Mutating a nanobody against a Bacteroidota four helix bundle protein

The target is a four helix bundle protein from a Bacteroidota bacterium.

Target sequence: MEKQQRSQQLIDRAKEQAIAVINLADALPVTRSADVMARQIIRSAASVGANYRAACRARSHAEFVSKMHDVQEEADETQYWLELLFRKGYIERAVYDVIAKEASELTAIFTASYTTARKNRV

Starting nanobody, numbered sequentially along the chain: QVQLVESGGGLVQAGGSLRLSCAASGRTFSTKFMGWFRQAPGKEREFVAAISRDGRTAYYADSVKGRFTISRDNAKNTVYLQMNSLKPEDTAVYYCAALKYLGANLSSDENGYWGQGTQVTVSS

In silico complex, binder last:
């Protein structure tokens, strides 16, 4: 019961981050590079939640570990694209600080979950 | 054609609260974010807060985090700025804007459609 509530809260939180990324992407300049980065960051941010939801439905511990590896990779990639957008001047610092903080927190959560799951593998 | 009209400014003592409103008309809601900016005498216009069209994503300048809250009511085409714990340094003309982009030069005239502003004065 409590585990299902925590998992659903993280699924919802990852979904909200993906929506924030989509809203940000829609406010990027109209340039070739911004278009490429927008497509990449939307894909990676949406994939965090989708892969985590799949991990929560894993039929074995091995499957859970494999899916969690993907989750933490997509979360880290989302941080990478945010930093590029910021360094290009496509998002302002006050904007970057808010969305990047949440991206970093999600990466930390999912990396810890992956690390714990991997240690429990026998 | 875009018109933005701010209201709710006034004189308030330090520690007080005000709620600013920005009524939007025309096609301002084709832009993805609405924002609040402020300009004190002799200073450049600075970013205060921005909110997405769906109301789900908001950003704040460091100087106002935890004290100010941006919100919107899409049925009324109105954006709000709730300002709590006001300080004398918050004294400025506050502008509402419909923003084209969230990149560098966020405060530039070319990056948005701007209201005429409403004065907020915080006395010590």
């Amino acid at each position: 019961m409590e585990k299902q509530q925590r998992s659903q809260q993280l699924i919802d939180r990852a979904k909200e981050q993906a929506i924030a990324v989509i809203n940000l992407a829609d406010a990027l300049p109209v340039t070739r590079s911004a278009d490429v980065m927008a497509r990449q960051i939307i894909r990676s941010a949406a994939s965090v939640g989708a892969n985590y939801r799949a991990a929560c439905r894993a039929r074995s511990h091995a499957e859970f570990v494999s899916k969690m590896h993907d989750v933490q990779e997509e979360a880290d990639e989302t941080q990478y694209w945010l930093e590029l957008l910021f360094r290009k001047g496509y998002i302002e610092r006050a904007v970057y600080d808010v969305i990047a903080k949440e991206a970093s927190e999600l990466t930390a959560i999912f990396t810890a979950s992956y690390t714990t799951a991997r240690k429990n593998r026998v | 054609q875009v018109q933005l009209v701010e209201s709710g400014g006034g004189l308030v003592q330090a520690g007080g609260s005000l709620r600013l409103s920005c009524a939007a008309s025309g096609r301002t809601f084709s832009t993805k974010f609405m924002g609040w900016f402020r300009q004190a005498p002799g200073k450049e216009r600075e970013f205060v807060a921005a909110i997405s069209r769906d109301g789900r994503t908001a950003y704040y300048a460091d100087s106002v985090k935890g004290r100010f809250t941006i919100s919107r009511d899409n049925a009324k085409n109105t954006v709000y700025l709730q300002m709590n714990s006001l300080k004398p340094e918050d004294t400025a003309v506050y502008y509402c804007a419909a923003l084209k982009y969230l990149g560098a030069n966020l405060s530039s005239d070319e990056n948005g459609y701007w209201g005429q502003g409403t004065q907020v004065t915080v006395s010590s």

Every structure and outcome here reflects how a prediction model sees the interface, and none comes from the lab.

The first design makes L106I in the binder's CDR3, where the leucine rests against target E92. This binder is predicted to bind more strongly than the starting one. Isoleucine keeps the same contact, so the gain is not obvious from the structure, though its branched shape may sit better against the glutamate's carbon stem. L106I is carried forward in the parent sequence.

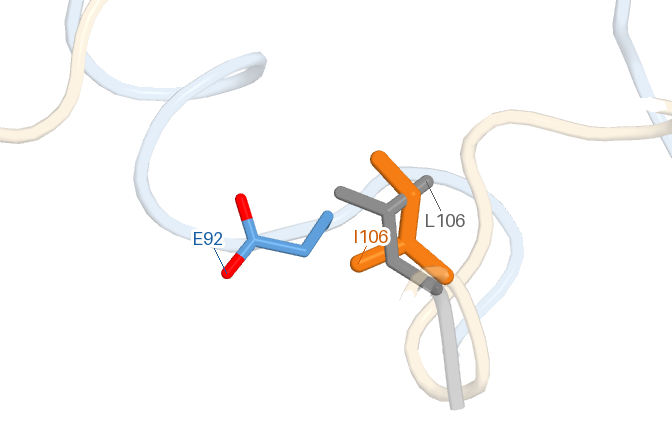
L106I beside target E92, with the old side chain in gray, the new one in orange and the target in blue. The close-ups each come from a single predicted structure, whose polar contacts are dashed; some don't hold up in repeat predictions, and the text doesn't count them.

Next comes L102Y, also in CDR3. The leucine makes backbone-to-backbone hydrogen bonds with target A27 and E92, and its side chain lies against target A27 and V95. Predicted affinity falls sharply. The binder no longer has a reliable placement, and a plausible reason is that the aromatic ring is too bulky for a spot where the backbones come so close.

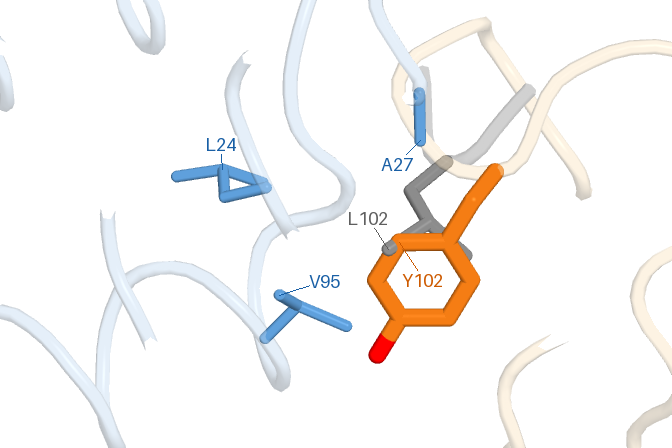
L102Y with target L24, A27 and V95.

Y101N replaces the neighboring CDR3 tyrosine, which in the parent sequence lies across target L28, P29 and V30. The mutation raises predicted affinity. Asparagine touches only P29 here, and binder L102 loses its contact with target V95, so extra contact is not the explanation. Asparagine may simply suit the loop's backbone shape. Y101N joins L106I in the parent sequence.

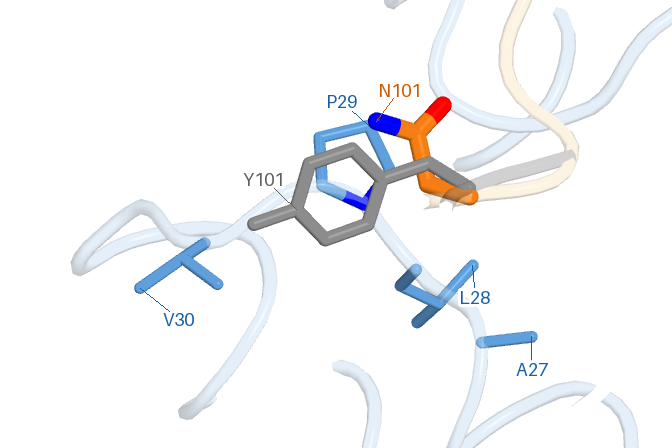
Y101N with target A27, L28, P29 and V30.

L102N changes the binder leucine that now touches target A27 and still hydrogen bonds to the backbone of A27 and E92. This design is expected to bind far more weakly than the parent sequence. Its position on the target becomes uncertain. Asparagine is close to leucine in size, which suggests that the trouble is a polar amide in a nonpolar spot.

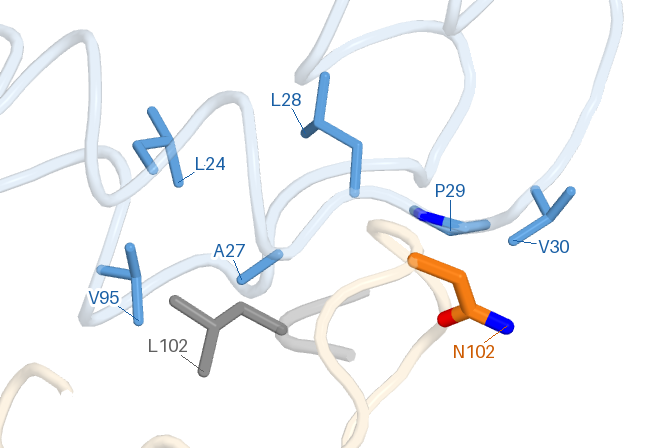
L102N, laid onto the earlier design's pose, with target L24, A27, L28, P29, V30 and V95.

In CDR1, F33Y adds a hydroxyl to the ring that sits against target N23 and A27. Modelled affinity drops steeply. Tyrosine touches the same residues, so the contacts alone don't account for this. The hydroxyl may be crowded, or shut away from water without a hydrogen bond partner.

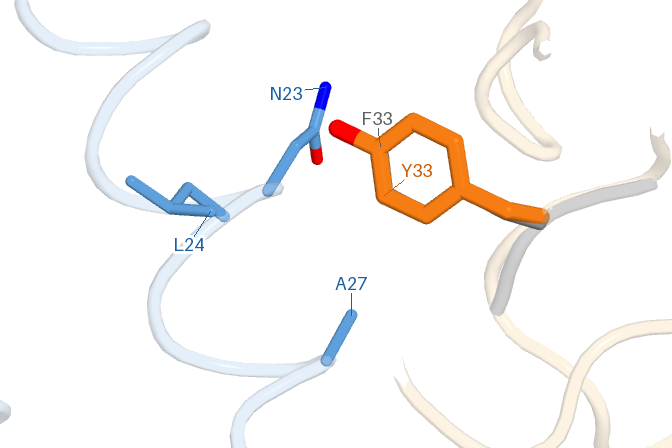
F33Y with target N23, L24 and A27.

Y59R swaps out the CDR2 tyrosine that covers target V95 and V98. The swap lowers predicted affinity by a wide margin. No dependable binding arrangement emerges. The valines offer a greasy surface, which a flat ring probably covers much better than a flexible, charged arginine can.

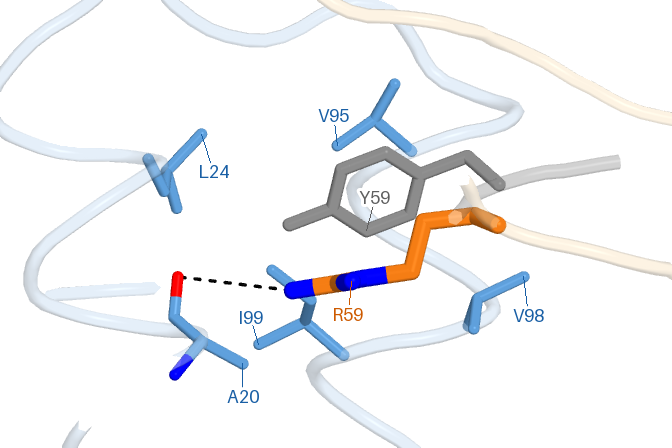
Y59R with target A20, L24, V95, V98 and I99.

D54G removes the CDR2 side chain that hydrogen bonds to target N23. The resulting binder is predicted to be much weaker than the parent sequence. Glycine makes no lasting contact, and binder S52, R56 and T57 lose their packing against target N23, I19 and A20, respectively. That spread suggests the aspartate helps hold the whole loop in place.

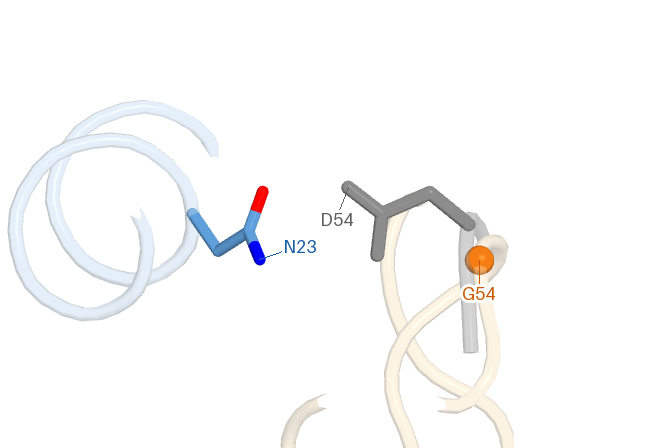
D54G with target N23.

Back in CDR1, K32R replaces a lysine that leans on target D26. Computed affinity falls, though more moderately than in the previous design. Arginine keeps the positive charge but makes no consistent contact. Binder R53 forms a salt bridge with D26 instead, and binder L102 regains target V95, yet these don't compensate. Lysine's slimmer tip may just fit better.

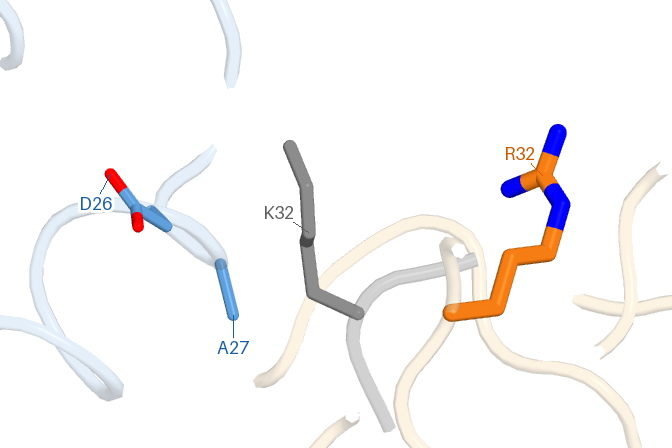
K32R with target D26 and A27.

F33V shrinks the CDR1 phenylalanine that rests on target N23 and A27. This cuts predicted affinity heavily. The model cannot settle on where the binder sits. Valine is nonpolar but probably too short to reach the helix, and together with F33Y this points to a space closely matched to phenylalanine.

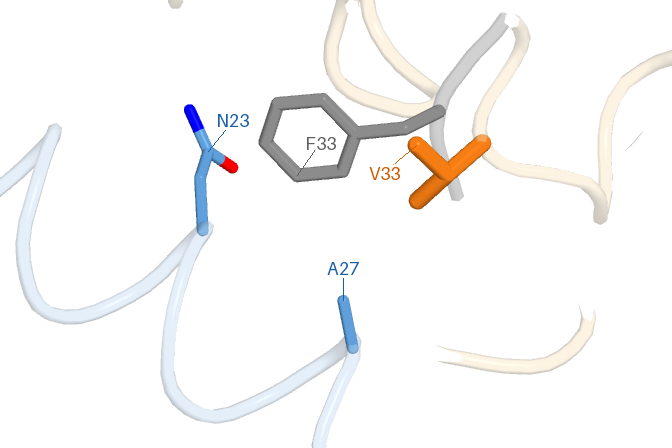
F33V with target N23 and A27.

S52G takes away a small CDR2 side chain that touches target N23. This design is expected to bind much less tightly than the parent sequence. Glycine has no persistent contact with the target, and binder R56 comes away from target I19. Serine may be bracing the loop from within, while glycine lets it move too freely.

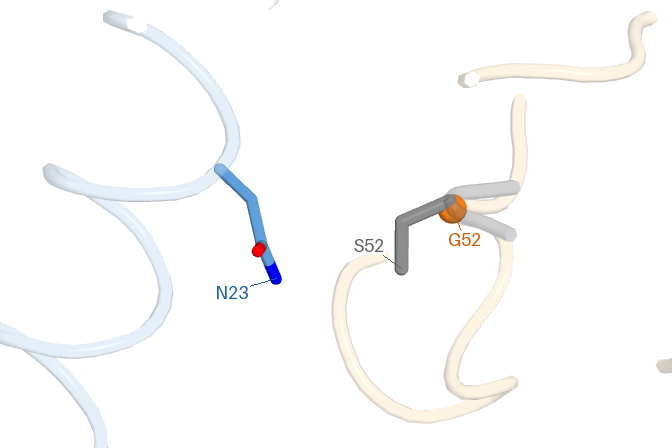
S52G with target N23.

With Y59T, threonine stands in for the binder ring lying over target V95 and V98. Predicted affinity falls a long way. Once again there is no trustworthy model of the complex. Threonine likely leaves the valines uncovered, and since both a long charged residue and a short polar one fare badly, the broad aromatic face seems to be what matters.

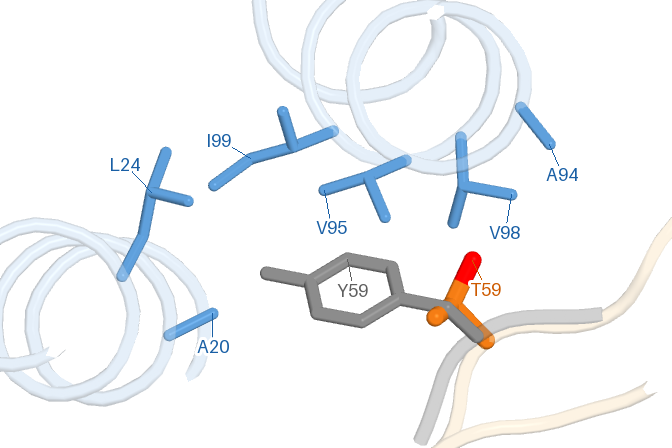
Y59T, laid onto the earlier design's pose, with target A20, L24, A94, V95, V98 and I99.

L102V shortens the CDR3 leucine that touches target A27 and pairs with the backbone of A27 and E92. It leaves predicted affinity about unchanged. Valine preserves those backbone hydrogen bonds and touches both A27 and V95. Set beside tyrosine and asparagine, it suggests that the site accepts a modest aliphatic side chain. With no clear gain, the parent sequence keeps leucine.

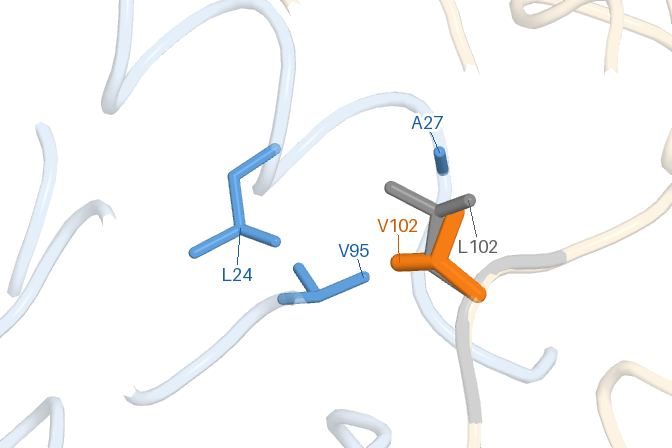
L102V with target L24, A27 and V95.

N101V changes the CDR3 asparagine that sits against target P29. This binder is predicted to bind far more weakly than the parent sequence. Its docking becomes uncertain, so there are no contacts to interpret. Valine branches right next to the backbone, unlike either tyrosine or asparagine, and may resist the shape this loop needs.

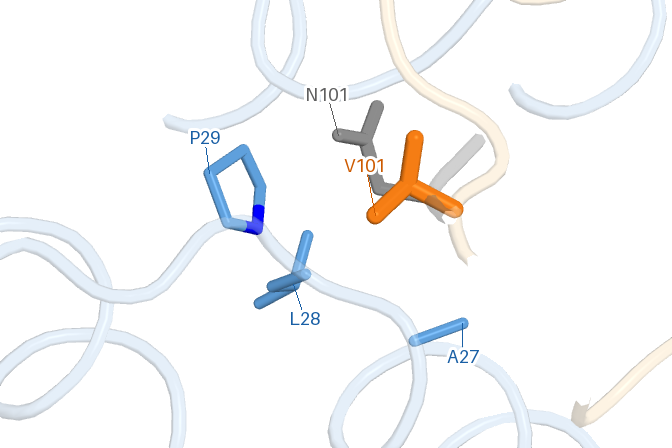
N101V with target A27, L28 and P29.

D54N removes the charge, but keeps the size, of the binder aspartate that hydrogen bonds to target N23. Modelled affinity drops sharply. Asparagine forms no stable contact, and binder S52 and R56 slip off target N23 and I19. Binder Y59 and L102 pick up target I99 and V95 without making up the loss. The carboxylate itself appears important, perhaps as a stronger hydrogen bond acceptor.

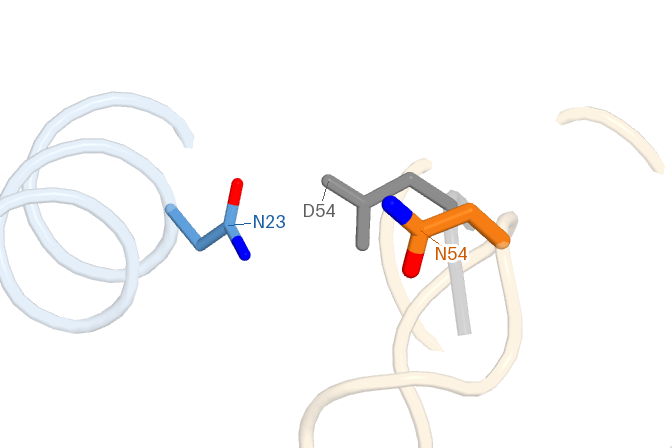
D54N with target N23.

G103Y puts a large ring on a CDR3 glycine that only grazes target P29, G89, Y90, I91 and E92. It greatly lowers predicted affinity. The binder finds no convincing position. The glycine's light contact need not mean spare room: its neighbors, binder L102 and A104, both hydrogen bond to the target backbone, and a tyrosine between them could push the chains apart.

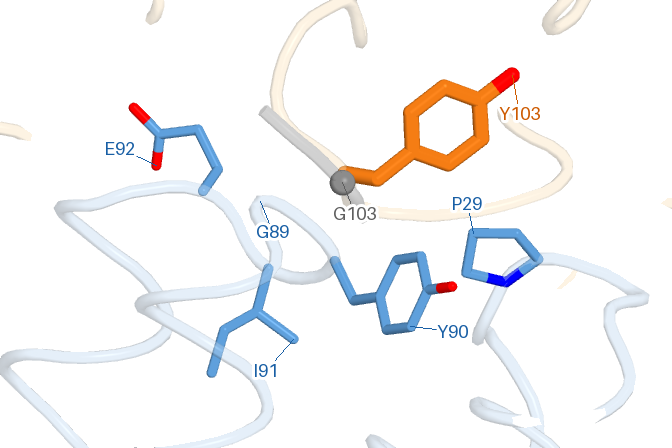
G103Y with target P29, G89, Y90, I91 and E92.

D54Y places an aromatic residue where the binder aspartate hydrogen bonds to target N23. The design is expected to bind much more weakly than the parent sequence. Tyrosine doesn't hold on to the target, and binder S52 again loses N23. Glycine, asparagine and tyrosine all give up the hydrogen bond, which argues for a short, negatively charged side chain here.

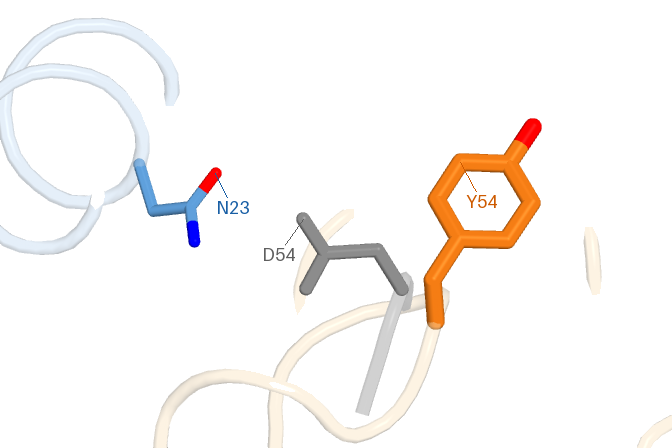
D54Y with target N23.

T57N alters the CDR2 threonine that touches target A20 and hydrogen bonds to target N23. Predicted affinity rises. Asparagine keeps both interactions, possibly with better hydrogen bond geometry. Elsewhere, binder L102 regains target V95, binder S52 leaves target N23, and binder D62 no longer sits close to the like-charged target D97. Easing that repulsion may help too. T57N is kept.

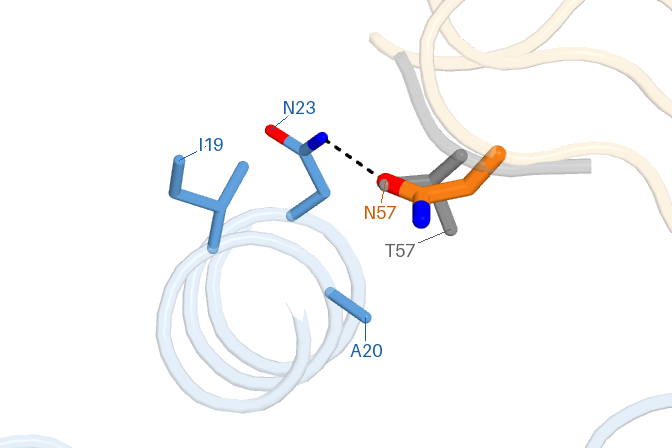
T57N with target I19, A20 and N23.

The best design overall combines L106I, Y101N and T57N. It is predicted to bind far more strongly than the starting nanobody, and its interface is modelled with confidence.

Final sequence: QVQLVESGGGLVQAGGSLRLSCAASGRTFSTKFMGWFRQAPGKEREFVAAISRDGRNAYYADSVKGRFTISRDNAKNTVYLQMNSLKPEDTAVYYCAALKNLGANISSDENGYWGQGTQVTVSS

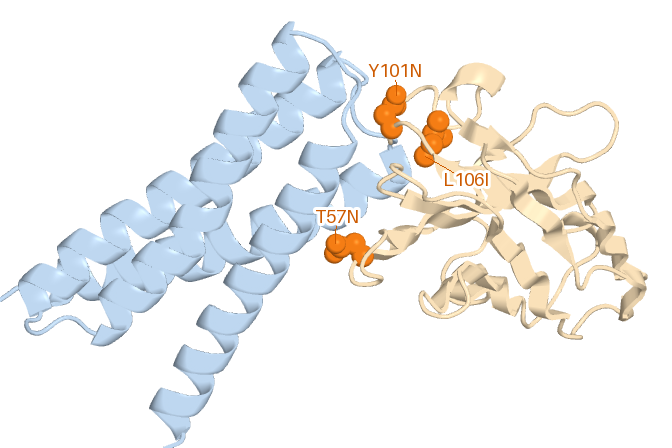
The whole final complex, with the target in pale blue, the binder in pale orange and the side chains that differ from the start as orange spheres.

For this target, the predictions favor a binder that surrounds target N23 with well-matched side chains: aspartate at binder position 54 and asparagine at 57 for hydrogen bonds, and phenylalanine at 33 for packing against N23 and A27. They prefer serine to glycine at 52, even though its direct contact is absent in the final design, and lysine to arginine at 32, beside target D26. Binder Y59 supplies an aromatic cover for target V95, V98 and I99. The salt bridge from binder R56 to target E16 and the contact of framework F47 with target A94 are also present, but neither binder residue is varied.

In CDR3, the predictions favor close backbone pairing, with binder L102 bonded to target A27 and E92 and binder A104 to target G89. That goes with leucine or valine at 102, glycine at 103, asparagine at 101 against target L28 and P29, and isoleucine at 106 against target E92. They argue against bulky rings at 102 or 103, a polar side chain at 102, valine at 101, a hydroxyl or a shorter side chain at 33, and giving up either the ring at 59 or the carboxylate at 54.